Lecture notes: a nanobody against an HTH HARE-type domain, one variant at a time

The target is an HTH HARE-type domain-containing protein from Bacteroidota, and the chain used here may be only one domain of it. The binder is a nanobody, a single antibody domain that reaches its target mainly through three loops, CDR1, CDR2 and CDR3.

Target sequence: MLNKLTLHEAIIEVLESKPGKKATTQEIASEINSKKLYIRKDKQQLPAYQVMMRTKLAKGRYHHLFDFMEPDIVKLKNIYTLK
Starting binder sequence: QVQLQESGGGLVMTGGSLRLSCAVSGRISSRNFMAWFRQAPGKEREFVSGMSWATGSTYSADSVKDRFTISRDKTKNTVYLQMNSLKPEDTAVYYCAAVYAIPRDYIGKAEAYDYWGQGTQVTVSS

Backbone model:
Amino acid sequence: MLNKLTLHEAIIEVLESKPGKKATTQEIASEINSKKLYIRKDKQQLPAYQVMMRTKLAKGRYHHLFDFMEPDIVKLKNIYTLK
Amino acid sequence: QVQLQESGGGLVMTGGSLRLSCAVSGRISSRNFMAWFRQAPGKEREFVSGMSWATGSTYSADSVKDRFTISRDKTKNTVYLQMNSLKPEDTAVYYCAAVYAIPRDYIGKAEAYDYWGQGTQVTVSS
């Protein structure tokens, strides 16, 4: 079954509902897994380091969406398409 | 998770009008931002006009804001670009683009959009 959301979209979904629009990479991964917002092709649980890799690294691909605050906090930037 | 297909391009005389359509399939959410970009030969893809799917708020490049209007029909899952008072410099391949969510200062930046159609050619003759 194809995912309804990409990983960065799933991270956006999680952060939208958080106070201050921020959470740890572990909290984000846990919520994605529990709500099945994004399922890996190998069906294994999404680990926190993959949230960090997508938001902090990925050659900066998603820095327009996320701020990363060391050691493990991701914050969603202001997004115009919000409710 | 969306797929985009443009239509409505063609040849038109200077001063004429065209309406482009972009059929959207797949899941569209209230967060989606939709846009039109264009690319003339030898030039980079440039932003034309965009809109929030949910609110209908629109944004257009200064060069077209008096002549082009973006709109959408939620029942048909379609985005439109009405192009009036066309000029030869509007000649380009026009692309429909979409993204799940976008910060305001990235609306005009093609790299912020995740989903793209194949494009439709618009040629404006003098």

Structures and binding outcomes alike in these notes are computed; none has been measured at the bench. Residues are numbered sequentially along each chain as shown, so the nanobody numbers do not follow an antibody numbering scheme.

The modelled site combines helical target residues (His8, Glu9, Ile12, Glu13, Arg61, His64) with loop residues (Asn3, Leu5, Ile79, Tyr80). It offers acidic groups, a basic group and greasy patches close together. In the starting design, CDR3 does most of the work. Binder Tyr100 lies against target Leu5, Glu9, Ile12 and Glu13 and hydrogen-bonds to Glu13. Binder Asp114 pairs with target Arg61, and binder Tyr115 hydrogen-bonds to target Glu9. From CDR1, binder Arg31 forms a salt bridge with target Glu13; from CDR2, binder Tyr59 rests on target Tyr80.

Each variant below is built on the running best, which at first is the starting design.

Variant 1. p.Tyr100Pro is expected to weaken binding, and by a large margin. In the running best, Tyr100 in CDR3 covers target Leu5, Glu9, Ile12 and Glu13 and hydrogen-bonds to Glu13. With proline the model reaches no reliable placement, so no new contacts can be read. Proline has neither an aromatic ring nor a hydroxyl, which may be why it cannot stand in for tyrosine here. The starting design remains the running best.

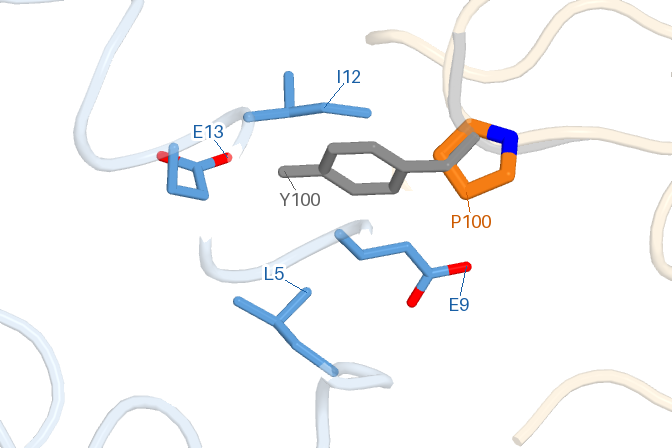
Close-up of p.Tyr100Pro laid onto the earlier design's pose, with the old side chain gray, the new one orange and target residues Leu5, Glu9, Ile12 and Glu13 blue. Dashes in these pictures mark polar contacts in a single prediction; the text counts only contacts that most of the models share.

Variant 2. The modelled interface with the target after p.Tyr100Trp is plausibly far less stable. This replacement keeps an aromatic side chain at the same CDR3 position, facing the same four target residues. Even so, the prediction does not settle on a pose. Tryptophan is larger than tyrosine and lacks its hydroxyl; either difference could matter, and the result does not separate them. The running best stands.

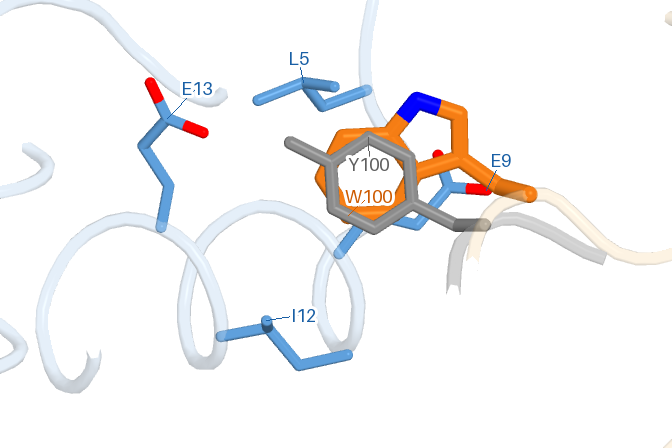
Close-up of p.Tyr100Trp beside target residues Leu5, Glu9, Ile12 and Glu13.

Variant 3. For p.Arg104Leu + p.Asp114Met, predicted binding to the target is much lower. Both positions are in CDR3. Arg104 lies on target Tyr80 and hydrogen-bonds to it; Asp114 hydrogen-bonds to target His8 and forms a salt bridge with target Arg61, despite sitting near the like-charged Glu9. The new side chains are both uncharged, so the pairing with Arg61 cannot survive, a likely part of the loss. The pose is uncertain, and the two replacements cannot be judged separately. Neither is carried forward.

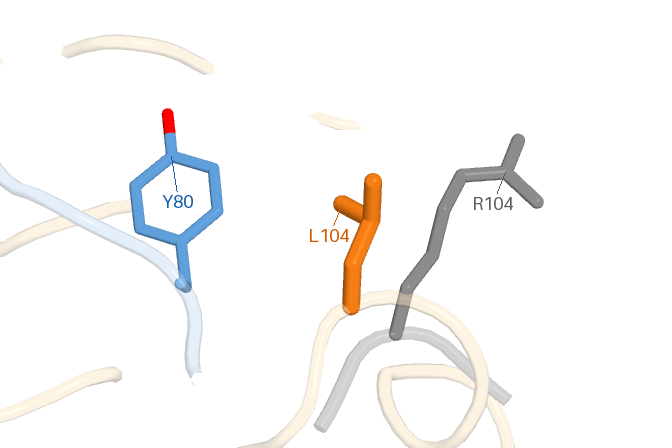
Close-up of p.Arg104Leu, one of this variant's two replacements, with target residue Tyr80.

Variant 4. Against the running best, p.Pro103Ile is predicted to leave the binder a much poorer binder. Pro103 belongs to CDR3 and rests on target His64. Isoleucine is also greasy, so a loss of hydrophobic character does not explain the drop. It is bulkier and lacks proline's ring, and perhaps the loop tolerates that poorly, but with no dependable pose this stays a guess. Pro103 is kept.

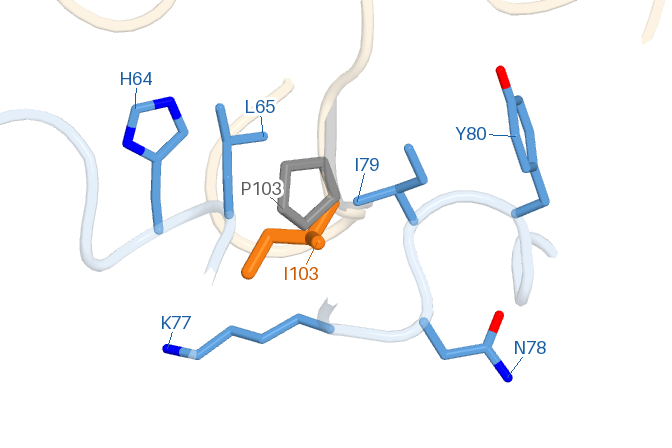
Close-up of p.Pro103Ile near target residues His64, Leu65, Lys77, Asn78, Ile79 and Tyr80.

Variant 5. p.Arg31Tyr + p.Arg104Phe vs. the running best (predicted binding): a large advantage to the running best. Arg31, in CDR1, has a salt bridge with target Glu13, while Arg104, in CDR3, contacts target Tyr80. Two positive charges give way to two aromatic rings, and tyrosine cannot form the salt bridge that arginine makes with Glu13. That may contribute, though the model finds no trustworthy arrangement and the pair cannot be untangled. The running best is unchanged.

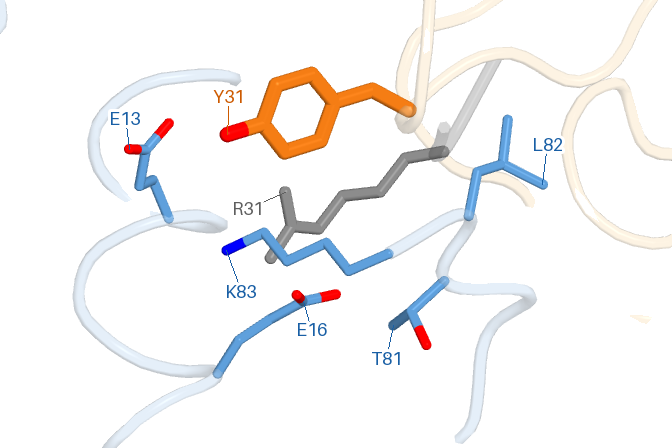
Close-up of p.Arg31Tyr, one of this variant's two replacements, with target residues Glu13, Glu16, Thr81, Leu82 and Lys83.

Variant 6. Binder with p.Tyr113Lys — a much weaker predicted hit than the running best. Tyr113 is a CDR3 residue that only grazes target Arg61. So slight a contact does not account for so large a drop, and the new pose is too uncertain to fill the gap. Bringing a positive charge near Arg61 is unlikely to help, but that is at most part of the story. Tyr113 stays.

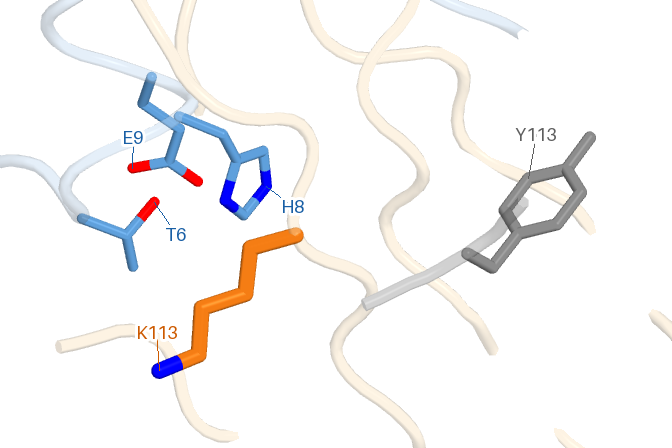
Close-up of p.Tyr113Lys laid onto the earlier design's pose, with target residues Thr6, His8 and Glu9.

Variant 7. p.Glu111Trp is expected to improve binding. In CDR3, Glu111 hydrogen-bonds to target Arg61 through its backbone, not its side chain. Trp111 retains that backbone bond and also lies against target His64. The added aromatic contact is a plausible source of the gain: a side chain that had no listed contact of its own now has one. p.Glu111Trp is carried forward, and the design that contains it becomes the running best.

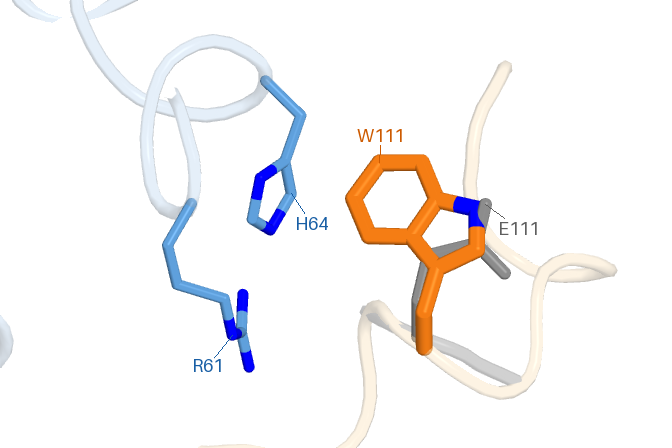
Close-up of p.Glu111Trp with target residues Arg61 and His64.

Variant 8. The modelled interface with the target after p.Arg104Lys is plausibly less stable. The setback is plain, though not among the large ones. In the running best, Arg104 of CDR3 lies on target Tyr80, and Lys104 does the same while keeping the positive charge. The only listed loss is elsewhere, where framework residue Gln1 no longer rests on target Thr6. The contact at position 104 therefore does not explain the result. Arg104 is retained.

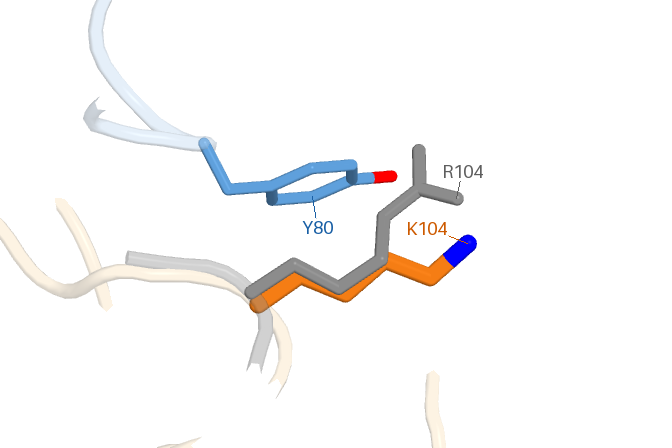
Close-up of p.Arg104Lys with target residue Tyr80.

Variant 9. For p.Arg31Val + p.Tyr113Asp, predicted binding to the target is much lower. Arg31 in CDR1 has its salt bridge with target Glu13 and also touches target Glu16; Tyr113 in CDR3 makes only a faint contact with target Arg61. Valine has no charge to offer the two glutamates, a likely cost. The aspartate may matter as well, but the replacements arrive together and the pose is unreliable. Both are dropped.

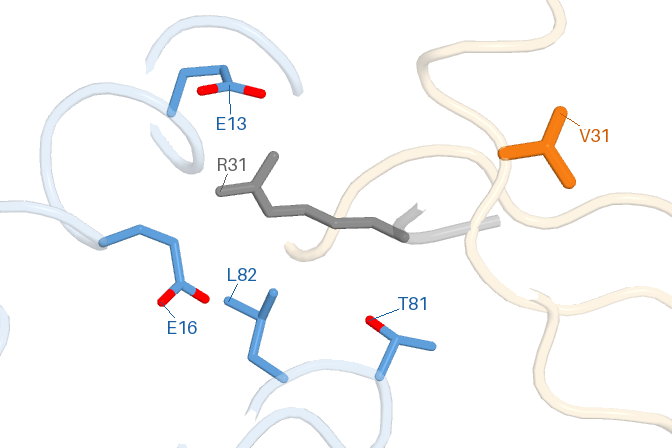
Close-up of p.Arg31Val, one of this variant's two replacements, laid onto the earlier design's pose with target residues Glu13, Glu16, Thr81 and Leu82.

Variant 10. Against the running best, p.Ile102Gln + p.Ala112Gln is predicted to leave the binder a much poorer binder. Both residues are in CDR3. Ile102 pairs backbone to backbone with target Tyr80, and Ala112 lightly touches target Arg61 and His64. Glutamine is polar, and at position 112 it is also much larger than alanine; either change might disturb the loop. No clear pose emerges to say which, so the running best stays as it is.

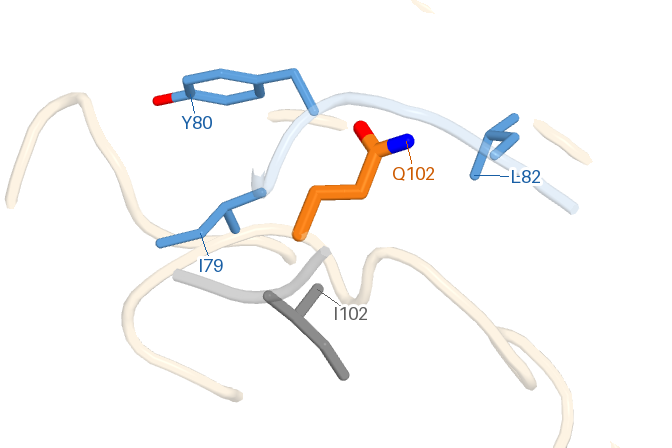
Close-up of p.Ile102Gln, one of this variant's two replacements, with target residues Ile79, Tyr80 and Leu82.

Variant 11. p.Tyr100Asp vs. the running best (predicted binding): a large advantage to the running best. This returns to the CDR3 tyrosine that covers target Leu5, Glu9, Ile12 and Glu13. Aspartate removes the ring and places a negative charge in a neighborhood that already holds two glutamates, so repulsion is a reasonable inference. The model gives no firm pose to confirm it. Tyr100 remains.

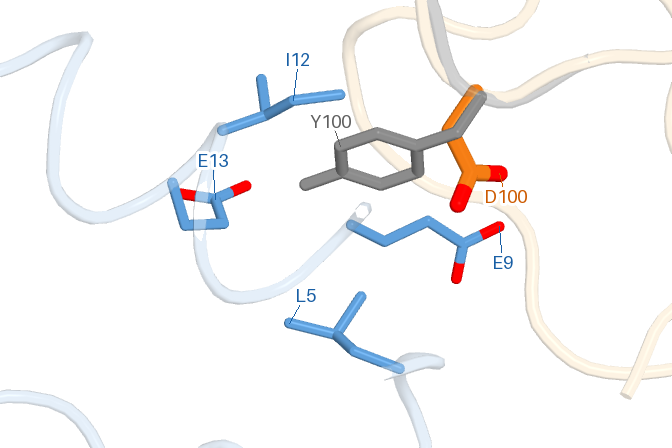
Close-up of p.Tyr100Asp laid onto the earlier design's pose, with target residues Leu5, Glu9, Ile12 and Glu13.

Variant 12. Binder with p.Tyr100Phe + p.Ala101Asn — a much weaker predicted hit than the running best. Phenylalanine keeps the ring at position 100 but has no hydroxyl, so it cannot repeat the side-chain hydrogen bond to target Glu13. Next to it in CDR3, Ala101 rests on target Ile79, where asparagine is larger and more polar. Either replacement could be responsible, and the pose is left unresolved. The running best holds.

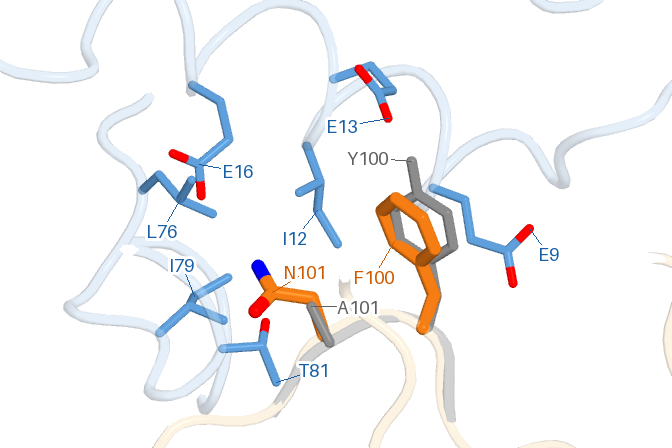
Close-up of p.Tyr100Phe + p.Ala101Asn laid onto the earlier design's pose, with target residues Glu9, Ile12, Glu13, Glu16, Leu76, Ile79 and Thr81.

Variant 13. p.Tyr113Ile is expected to weaken binding substantially. Tyr113 again has only its marginal contact with target Arg61, and isoleucine introduces no charge. The position is evidently sensitive in the predictions, yet its target contacts do not show why. Tyr113 may matter more to the shape of CDR3 than to the target directly, but that is speculation. It is kept.

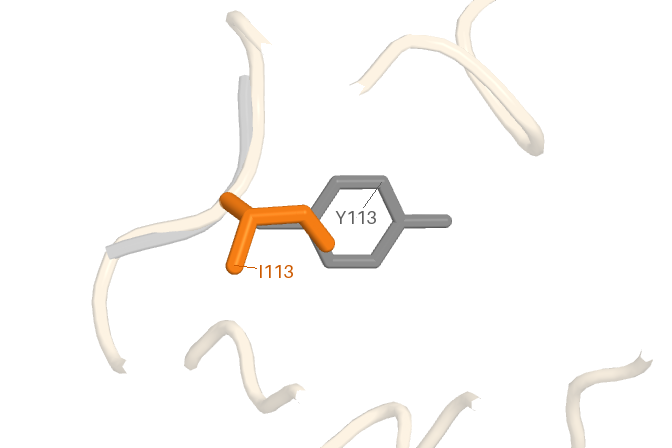
Close-up of p.Tyr113Ile, with no target residue close enough to be drawn.

Variant 14. The modelled interface with the target after p.Ser52Ile is plausibly more stable. Ser52 is in CDR2 and scarcely meets target Tyr80. Ile52 rests properly on that tyrosine. A larger, greasier side chain beside an aromatic one is a sensible reason for the gain. p.Ser52Ile joins p.Glu111Trp in the new running best.

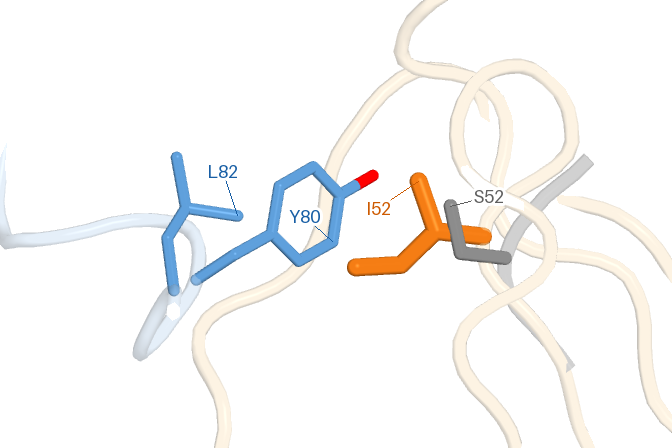
Close-up of p.Ser52Ile with target residues Tyr80 and Leu82.

Variant 15. For p.Ile52Leu + p.Pro103Phe, predicted binding to the target is much lower. Ile52 in CDR2 lies on target Tyr80, and Pro103 in CDR3 lies on target His64 and Leu65. Both new side chains are hydrophobic, so lost greasiness is not the answer. Phenylalanine is much bulkier than proline and may not fit, but the pose is not dependable and leucine's share is unknown. Ile52 and Pro103 both stay.

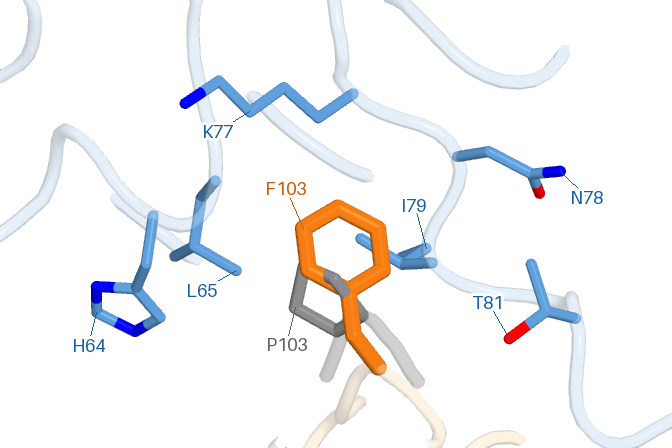
Close-up of p.Pro103Phe, one of this variant's two replacements, with target residues His64, Leu65, Lys77, Asn78, Ile79 and Thr81.

Variant 16. Against the running best, p.Phe33Tyr + p.Thr55Asp is predicted to leave the binder a better binder. In CDR1, Phe33 lies on target Tyr80; Tyr33 keeps that contact and adds target Thr81. In CDR2, Thr55 has no steady contact, whereas Asp55 forms a salt bridge with target Lys83. Nearby, Arg31 gains a salt bridge with target Glu16 and a backbone hydrogen bond to Thr81, and Ile52 also reaches Thr81. The new charge pairing probably helps, but the two replacements share the credit. Both are carried forward.

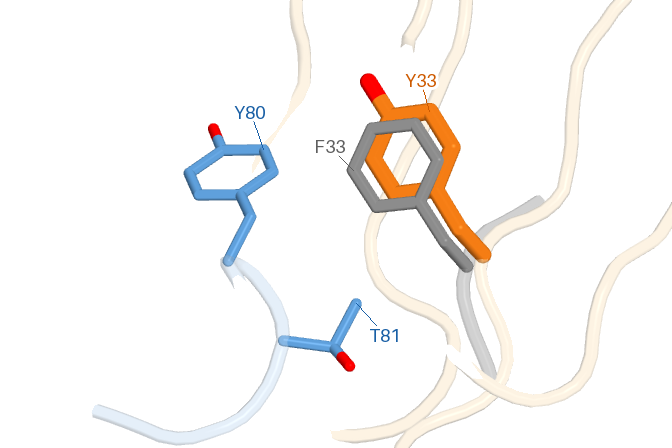
Close-up of p.Phe33Tyr, one of this variant's two replacements, with target residues Tyr80 and Thr81.

Variant 17. p.Arg31Ser vs. the running best (predicted binding): a large advantage to the running best. Arg31 now has salt bridges with target Glu13 and Glu16, a backbone hydrogen bond to Thr81 and contact with Leu82. Ser31 keeps no steady target contact, and Ile52 also loses its touch on Thr81. Serine is small and uncharged, so the loss of both salt bridges is a likely cause. This time position 31 is changed alone, which makes the case for arginine clearer. The running best is unchanged.

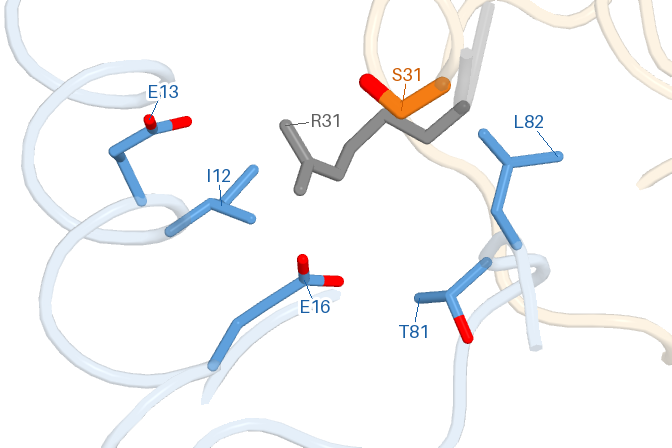
Close-up of p.Arg31Ser with target residues Ile12, Glu13, Glu16, Thr81 and Leu82.

The overall best is therefore the design from variant 16. It carries p.Phe33Tyr, p.Ser52Ile, p.Thr55Asp and p.Glu111Trp, and its predicted binding is far better than that of the starting design.

Final binder sequence: QVQLQESGGGLVMTGGSLRLSCAVSGRISSRNYMAWFRQAPGKEREFVSGMIWADGSTYSADSVKDRFTISRDKTKNTVYLQMNSLKPEDTAVYYCAAVYAIPRDYIGKAWAYDYWGQGTQVTVSS

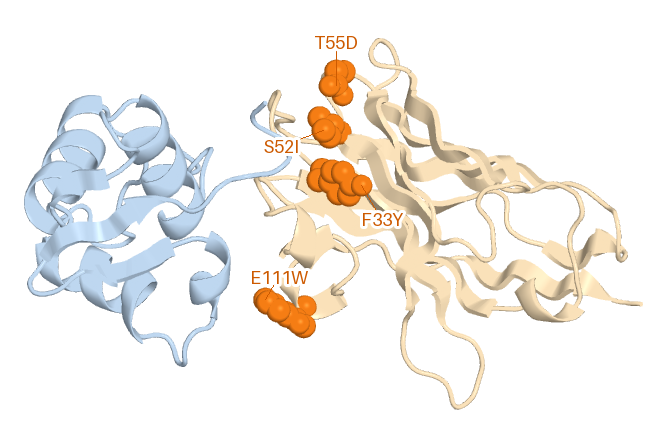
The whole final complex, with the target pale blue, the binder pale orange and the side chains that differ from the start shown as orange spheres.

What does this target want from a binder? The predictions favor a tyrosine at position 100, against target Leu5, Glu9, Ile12 and Glu13. Proline, tryptophan and aspartate all fare much worse there, as does phenylalanine when paired with a change at 101. An aromatic ring alone does not seem to be enough, and a negative charge is best avoided.

At position 31 they favor arginine, facing the acidic pair Glu13 and Glu16. Serine alone is costly, and tyrosine and valine fail in company. An acid at position 55 can answer target Lys83, though its gain came together with tyrosine at 33. Asp114 pairs with target Arg61 and is worth keeping, on the weaker evidence of one paired variant.

Around target Tyr80, the predictions favor a greasy isoleucine at 52 and arginine at 104, where even lysine is somewhat worse. Near target His64, they favor a broad aromatic side chain at 111 and the original proline at 103, where isoleucine does badly, as does phenylalanine in a paired variant. Tyr113 is also best left alone, although its contacts do not reveal why. The general lesson is to add contacts where a side chain is idle, as at 52, 55 and 111, and to be wary of disturbing the CDR3 residues that already hold the interface.